Sequence changes in a minibinder against a carbohydrate-binding protein

The target was a carbohydrate-binding protein from Eubacteriales, or possibly one domain of it.

Target sequence: MKQPYERNGVIVEPVVVKNGDNVTITYDGLLARSGAEHVYLHIGEGSNFTNVRDIRMEKVGDKKFKATVHVAPTSETVNFCFKDCANNWDNNYGKNYVLETPYKLY

Starting binder sequence: MTYREFRALSIHHRERLSGRSRRVIEDDVRAFVARRPGLLVEFLPVPDPPDHSRRALDVFLYDPRDERNFVFTIPLPPD

Every structure and binding outcome described here was computed rather than measured.

Trial 1 applied R14S, P50S and H52E to the starting design, and the predicted verdict on binding was much worse. The variant could not be placed reliably on the target. Binder Arg14 had hydrogen-bonded to target Ala86 and Asn88, loop residue Pro50 had rested against target Phe49, Cys81 and Trp89, and binder His52 had bonded to the target's Asn48 backbone. Serine has neither arginine's reach nor proline's rigidity, which may explain the decline.

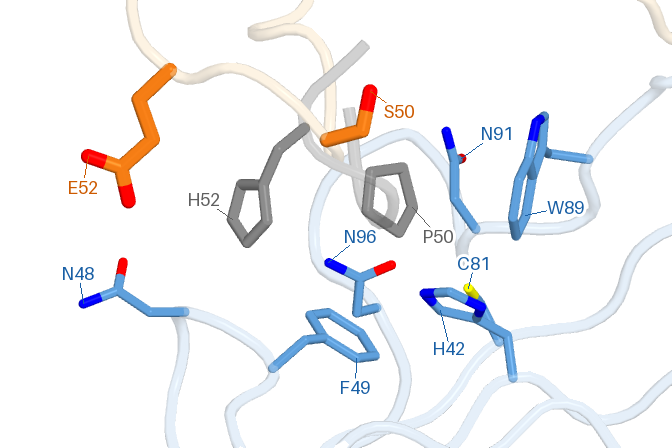
P50S and H52E overlaid on the earlier pose near target His42, Asn48, Phe49 and Trp89, with old side chains gray, new ones orange and target residues blue. In every panel, a dashed line is a polar contact in that particular model; the description keeps to bonds found in a majority of the models.

When R68T, F70Y and F72M were introduced into the starting design's third strand in trial 2, predicted binding improved, making this the current lead. Binder Thr68 and Tyr70 kept contact with target Ser34, while Met72, like its predecessor, only grazed target Asn88. Removing Arg68 cost hydrogen bonds to the target backbone but may have relieved repulsion from target Lys63. The binder's first helix also gained contacts with target Ala86, Asn87 and Asn88. No change could be credited alone.

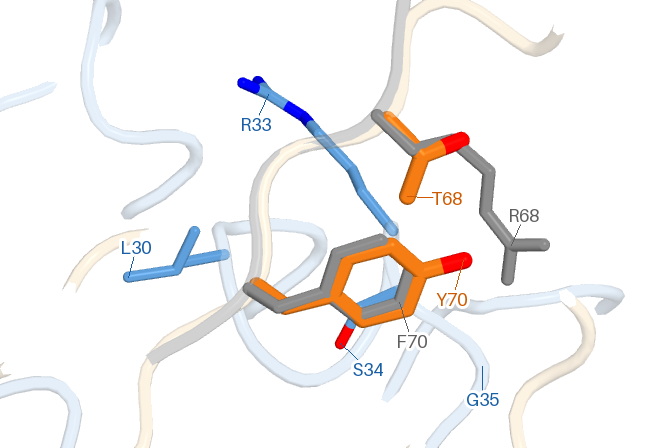
R68T and F70Y beside target Leu30, Arg33, Ser34 and Gly35.

Trial 3, Y3L with M72R, amounted to a large downgrade in predicted binding and gave no dependable complex. Binder Tyr3, in the first helix, had lain across target Ser34, Gly35 and Ala36, a stretch of small residues that a flat ring probably covers better than leucine. Arg72 also added charge at the margin of the interface.

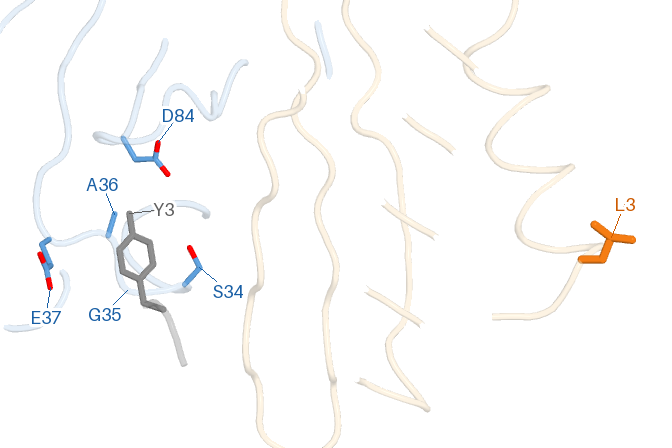
Y3L overlaid on the earlier pose near target Ser34, Gly35 and Ala36.

With P50M and T68W swapped in for trial 4, the binder was predicted to be much weaker, and its position became uncertain. Methionine may have loosened the binder loop facing target Trp89, while tryptophan put far more bulk where Thr68 had met target Ser34.

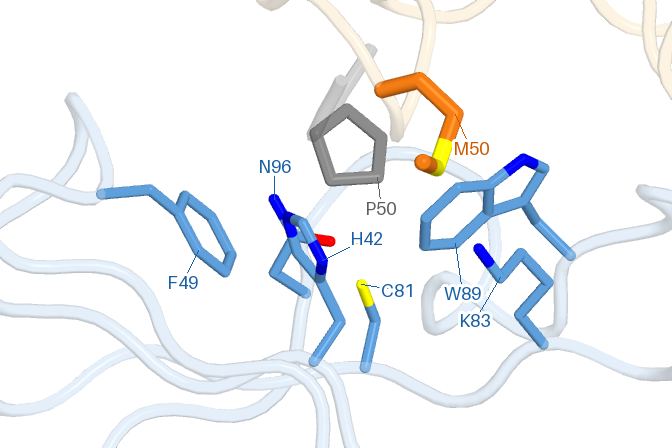
P50M overlaid on the earlier pose near target Phe49, Cys81 and Trp89.

For R14L and T73Q in trial 5, the computed verdict was much worse binding, without a reliable binding mode. Leucine could not supply the side-chain hydrogen bonds of binder Arg14. Thr73, in the binder's third strand, had bonded to target Asn88 and the Trp89 backbone, and glutamine may have been too long for that close approach.

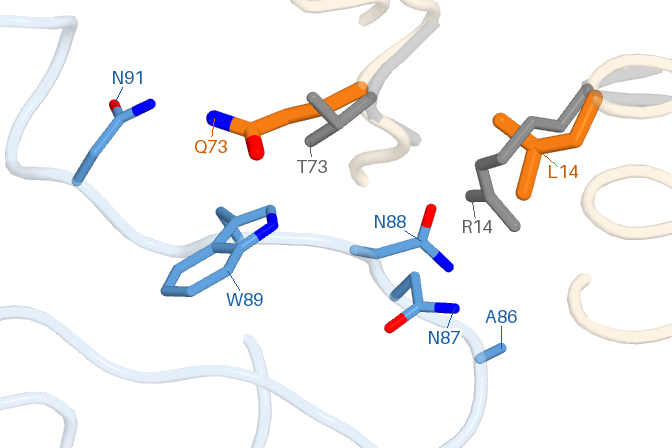
T73Q and R14L overlaid on the earlier pose near target Ala86, Asn88 and Trp89.

When Y3F and P50Y entered the current lead in trial 6, predicted binding declined sharply. Phenylalanine kept the ring at binder position 3 but lacked the hydroxyl, and tyrosine replaced a compact proline beside target Trp89. The modelled placement was too uncertain to show which mattered.

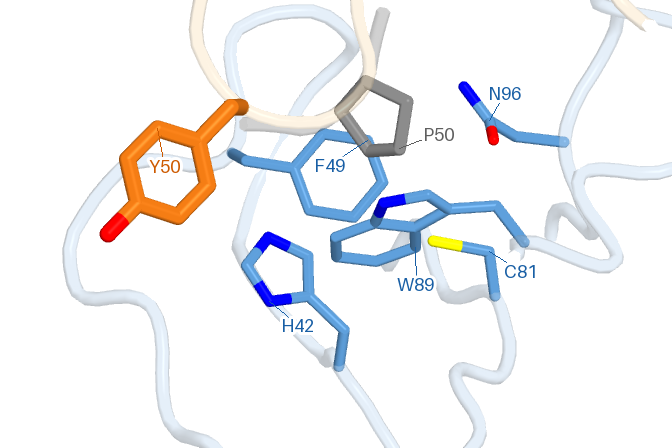
P50Y overlaid on the earlier pose near target His42, Phe49 and Trp89.

Trial 7 paired V46Q with P50Y, a large downgrade in modelled binding. Gln46, in the binder's first strand, still touched target Gly94. Binder Tyr50 contacted target His42 and Trp89 and hydrogen-bonded to Lys83, but lacked proline's contacts with Phe49 and Cys81 and its backbone bond to His42. Neighbouring binder residues Pro49 and His52 gained contacts, suggesting that the loop had shifted to accommodate the ring.

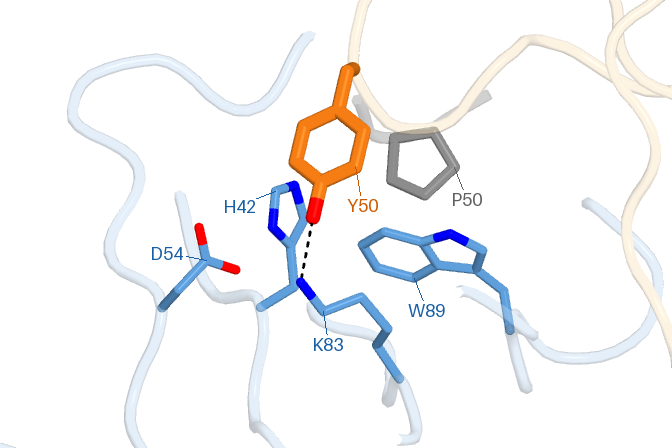
P50Y near target His42, Lys83 and Trp89, with the old binder overlaid on the new pose.

Swapping in D51I and M72L in trial 8 left a binder predicted to be weaker. In the binder loop, Asp51 had touched target Trp89, whereas Ile51 lay against Asn91, Gly94 and Asn96, a polar patch that probably offered little to a hydrophobic side chain. Binder Leu72 remained peripheral, and binder Ile11, Val46 and Pro50 each lost a contact.

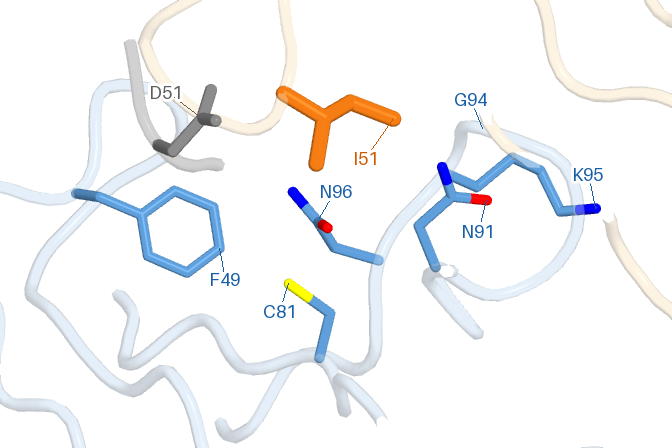
D51I near target Asn91, Gly94 and Asn96, with the old binder overlaid on the new pose.

The predicted verdict on Y3H and T68F in trial 9 was much worse binding, with no trustworthy placement. Both replaced binder residues had touched target Ser34. Histidine offered a smaller, more polar ring than Tyr3, and phenylalanine, like tryptophan earlier, may have been too broad and rigid for position 68.

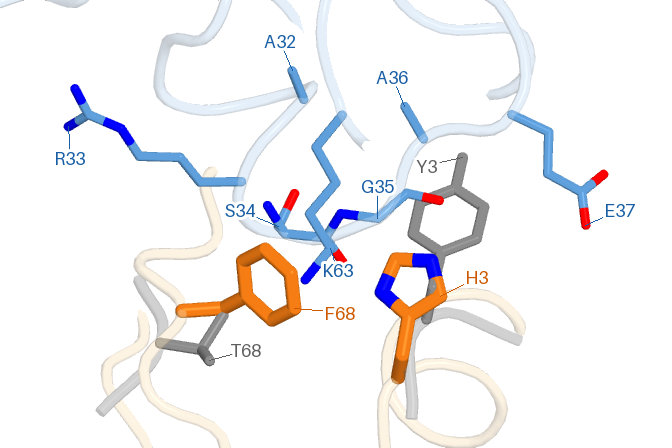
Y3H and T68F overlaid on the earlier pose near target Ser34, Gly35 and Ala36.

When R14Q, L44H and Y70L were introduced in trial 10, predicted binding fell steeply and the complex became uncertain. Glutamine can donate hydrogen bonds but is shorter than binder Arg14, which had reached target Ala86, Asn87 and Asn88. Histidine added polarity where Leu44, in the binder's first strand, had met target Tyr93, and Leu70 removed a ring beside target Ser34.

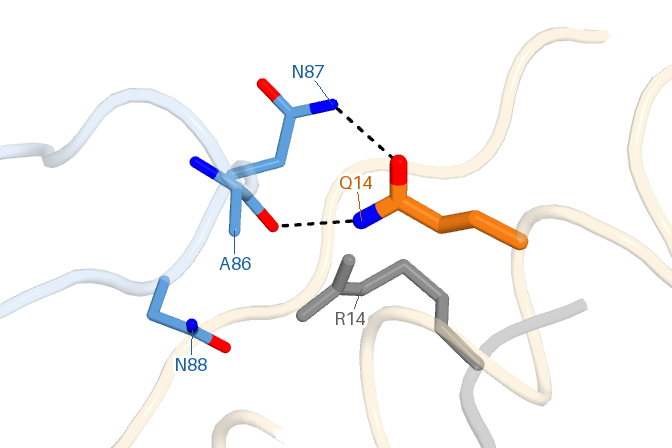
R14Q near target Ala86, Asn87 and Asn88.

Trial 11, combining Y3F, D58L and V71I, was a large downgrade in computed binding. Binder Phe3 still covered target Ser34 through Ala36, now touching Glu37 too, and binder Ile71 still met target Leu30. In the binder's second strand, Leu58 touched target Tyr93 but gave up the hydrogen bond from Asp58 to target Asn91, plausibly a poor exchange. Binder Pro50 and Phe60 also lost contacts, while Pro49 and His52 gained some.

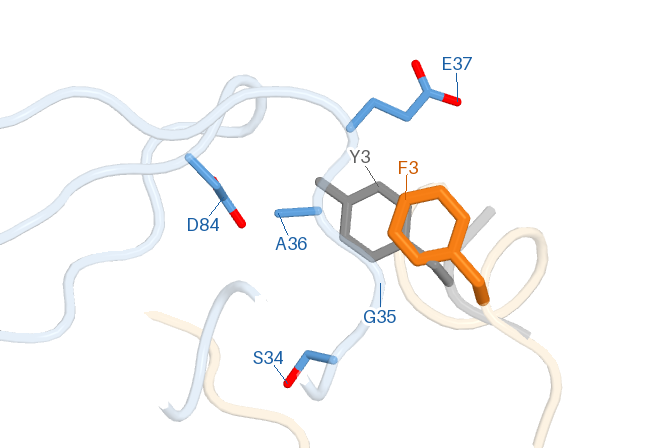
Y3F near target Ser34, Gly35, Ala36 and Glu37.

With E15A, L44Q and Y70F swapped in for trial 12, the binder was expected to be much weaker. Binder position 15 made no lasting contact either way, and the restored Phe70 still met target Ser34. Gln44, however, only brushed target Tyr93, suggesting that this ring preferred leucine's nonpolar surface. New contacts from binder Tyr3 and Arg7 came with losses at Pro50 and Phe60.

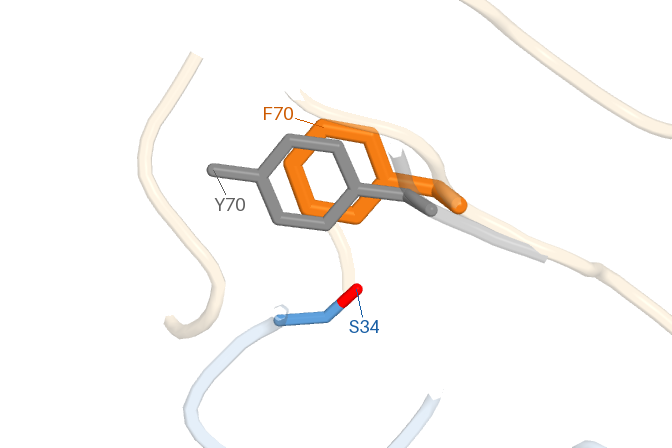
Y70F beside target Ser34.

For L44A and N69R in trial 13, the modelled verdict was much worse binding. Arg69, in the binder's third strand, made firmer contact with target Leu30 than asparagine had, but binder Ala44 no longer reached target Tyr93. Uncovering that ring was a plausible cost, although the added positive charge could also have contributed.

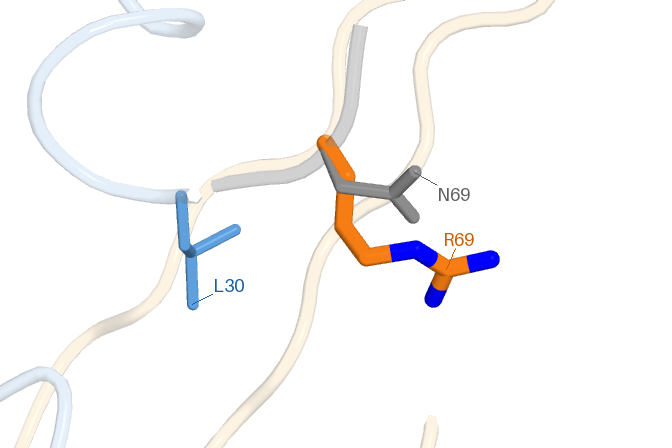
N69R beside target Leu30.

When D51E, D58S and T73A were introduced in trial 14, predicted binding declined greatly. Binder Glu51 lost contact with target Trp89, Ser58 did not keep the bond to target Asn91, and Ala73 lacked threonine's bonds to target Asn88 and Trp89. Binder Pro50 also left target Cys81 and Trp89. These losses apparently outweighed a new hydrogen bond from binder Tyr3 to target Asp84.

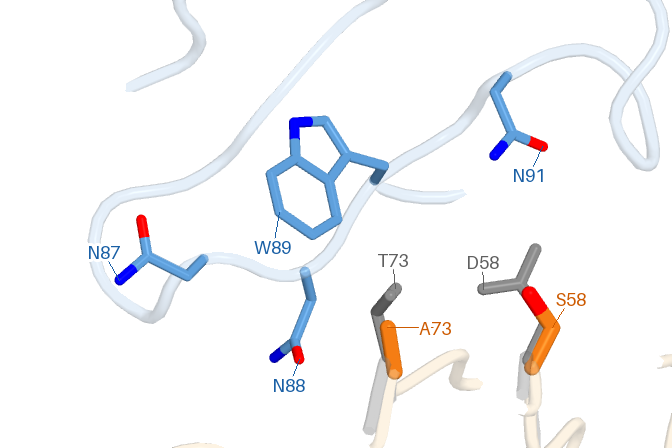
T73A and D58S near target Asn88, Trp89 and Asn91.

Trial 15, L44D with T73E, represented a large predicted downgrade and yielded no credible placement. It put carboxylates at binder positions that had faced target Tyr93 and Trp89. Burying such charges is generally costly, and a carboxylate cannot donate a hydrogen bond to a backbone carbonyl as threonine can.

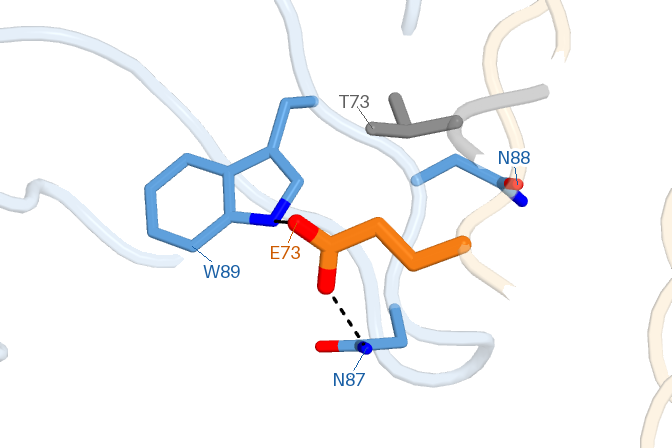
T73E near target Asn87, Asn88 and Trp89.

Swapping in F6Y, L44F and V71A in trial 16 gave a much weaker predicted binder with no settled position. Phe6, in the binder's helix, had scarcely met target Asn88. Binder Ala71 offered less surface to target Leu30 than valine had, and Phe44, although hydrophobic, may have had the wrong shape for target Tyr93.

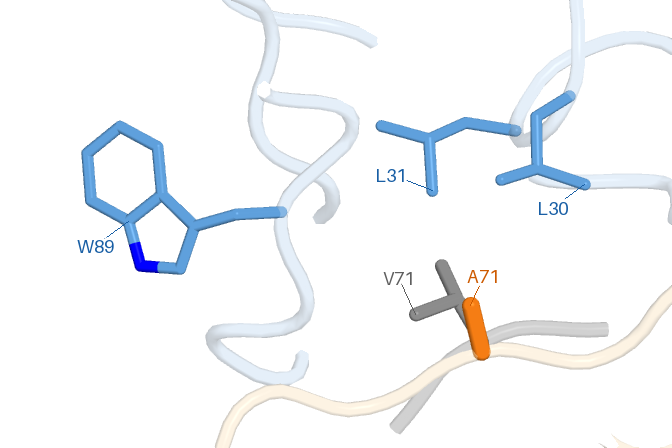
V71A overlaid on the earlier pose near target Leu30, Leu31 and Trp89.

The computed verdict on F60Y and N69E in trial 17 was improved binding, and this variant became the current lead. Tyr60, in the binder's second strand, preserved the ring contacts with target Leu30 and Tyr93. Where binder Asn69 had made only glancing contacts, the longer Glu69 lay against both of those residues and hydrogen-bonded to Tyr93. This plausibly outweighed a lost contact between binder Val46 and target Gly94, although neither change was tested alone.

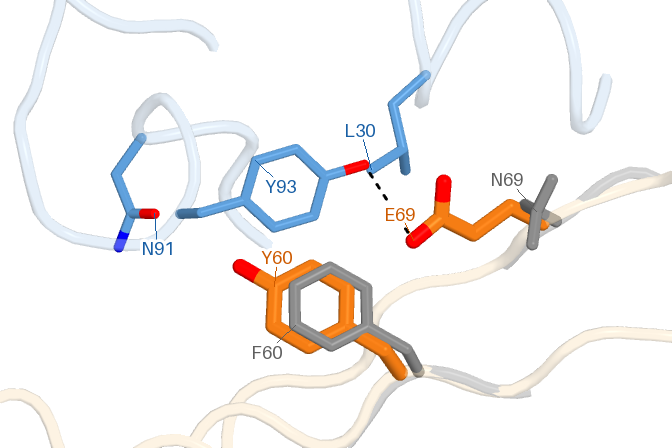
F60Y and N69E near target Leu30, Asn91 and Tyr93.

When H52Q and T73N were introduced into that design in trial 18, predicted binding improved, and both were carried forward. Binder Gln52 traded a hydrogen bond to the target's Asn48 backbone for one to Asn96, and touched both Asn48 and Phe49. Binder Asn73, short and neutral like threonine, kept the contact and hydrogen bond with target Trp89 but lost the bond to Asn88. Binder Pro50 left target His42 and Phe49, while the helix gained a Tyr3 hydrogen bond to target Asp84, an Arg4 salt bridge to target Glu37 and an Arg7 contact with target Ala86. The benefit may therefore have arisen partly away from the changed positions.

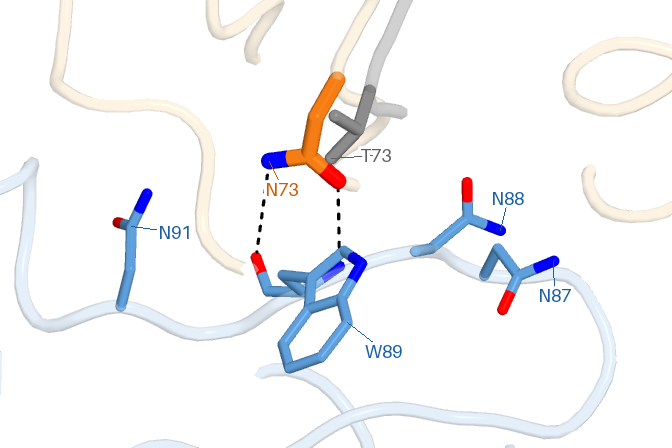
T73N near target Asn87, Asn88, Trp89 and Asn91.

The trial 18 design was the best overall, carrying H52Q, F60Y, R68T, N69E, F70Y, F72M and T73N. It was predicted to bind far better than the start, with a confidently modelled interface. That model showed binder Val46 touching target Gly94 again, and Glu69 against target Leu30 without the bond to Tyr93.

Final binder sequence: MTYREFRALSIHHRERLSGRSRRVIEDDVRAFVARRPGLLVEFLPVPDPPDQSRRALDVYLYDPRDETEYVMNIPLPPD

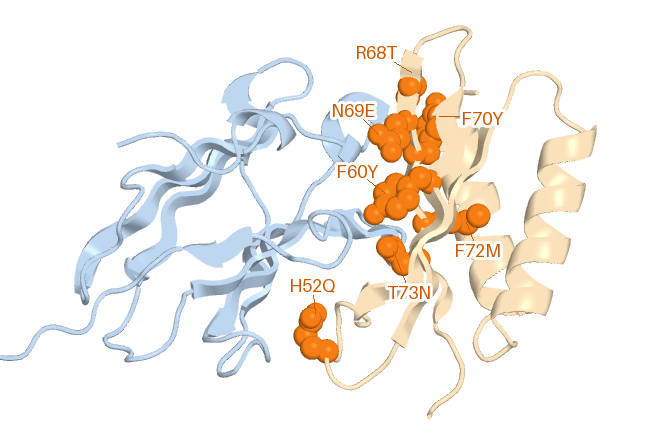
The final complex, with the target pale blue, the binder pale orange and side chains that differ from the start as orange spheres.

Because every trial combined changes, preferences at single positions remained inferences. The predictions favored covering target Leu30 and Tyr93 with binder Leu44, Val71, an aromatic ring at 60 and glutamate at 69. Around target Trp89, they favored proline at binder position 50 and a short, neutral hydrogen-bonding residue at 73, with binder Asp58 bonding to target Asn91 and Gln52 reaching target Asn96. In the binder's helix, they favored Tyr3 over target Ser34 through Ala36, Arg4 opposite target Glu37 and the long Arg14 bonding to target Ala86 through Asn88. They weighed against large rings in place of binder Thr68, long or charged residues at 73, loss of the hydrogen bond at 58, and every replacement tried for Tyr3, Arg14, Leu44 and Pro50.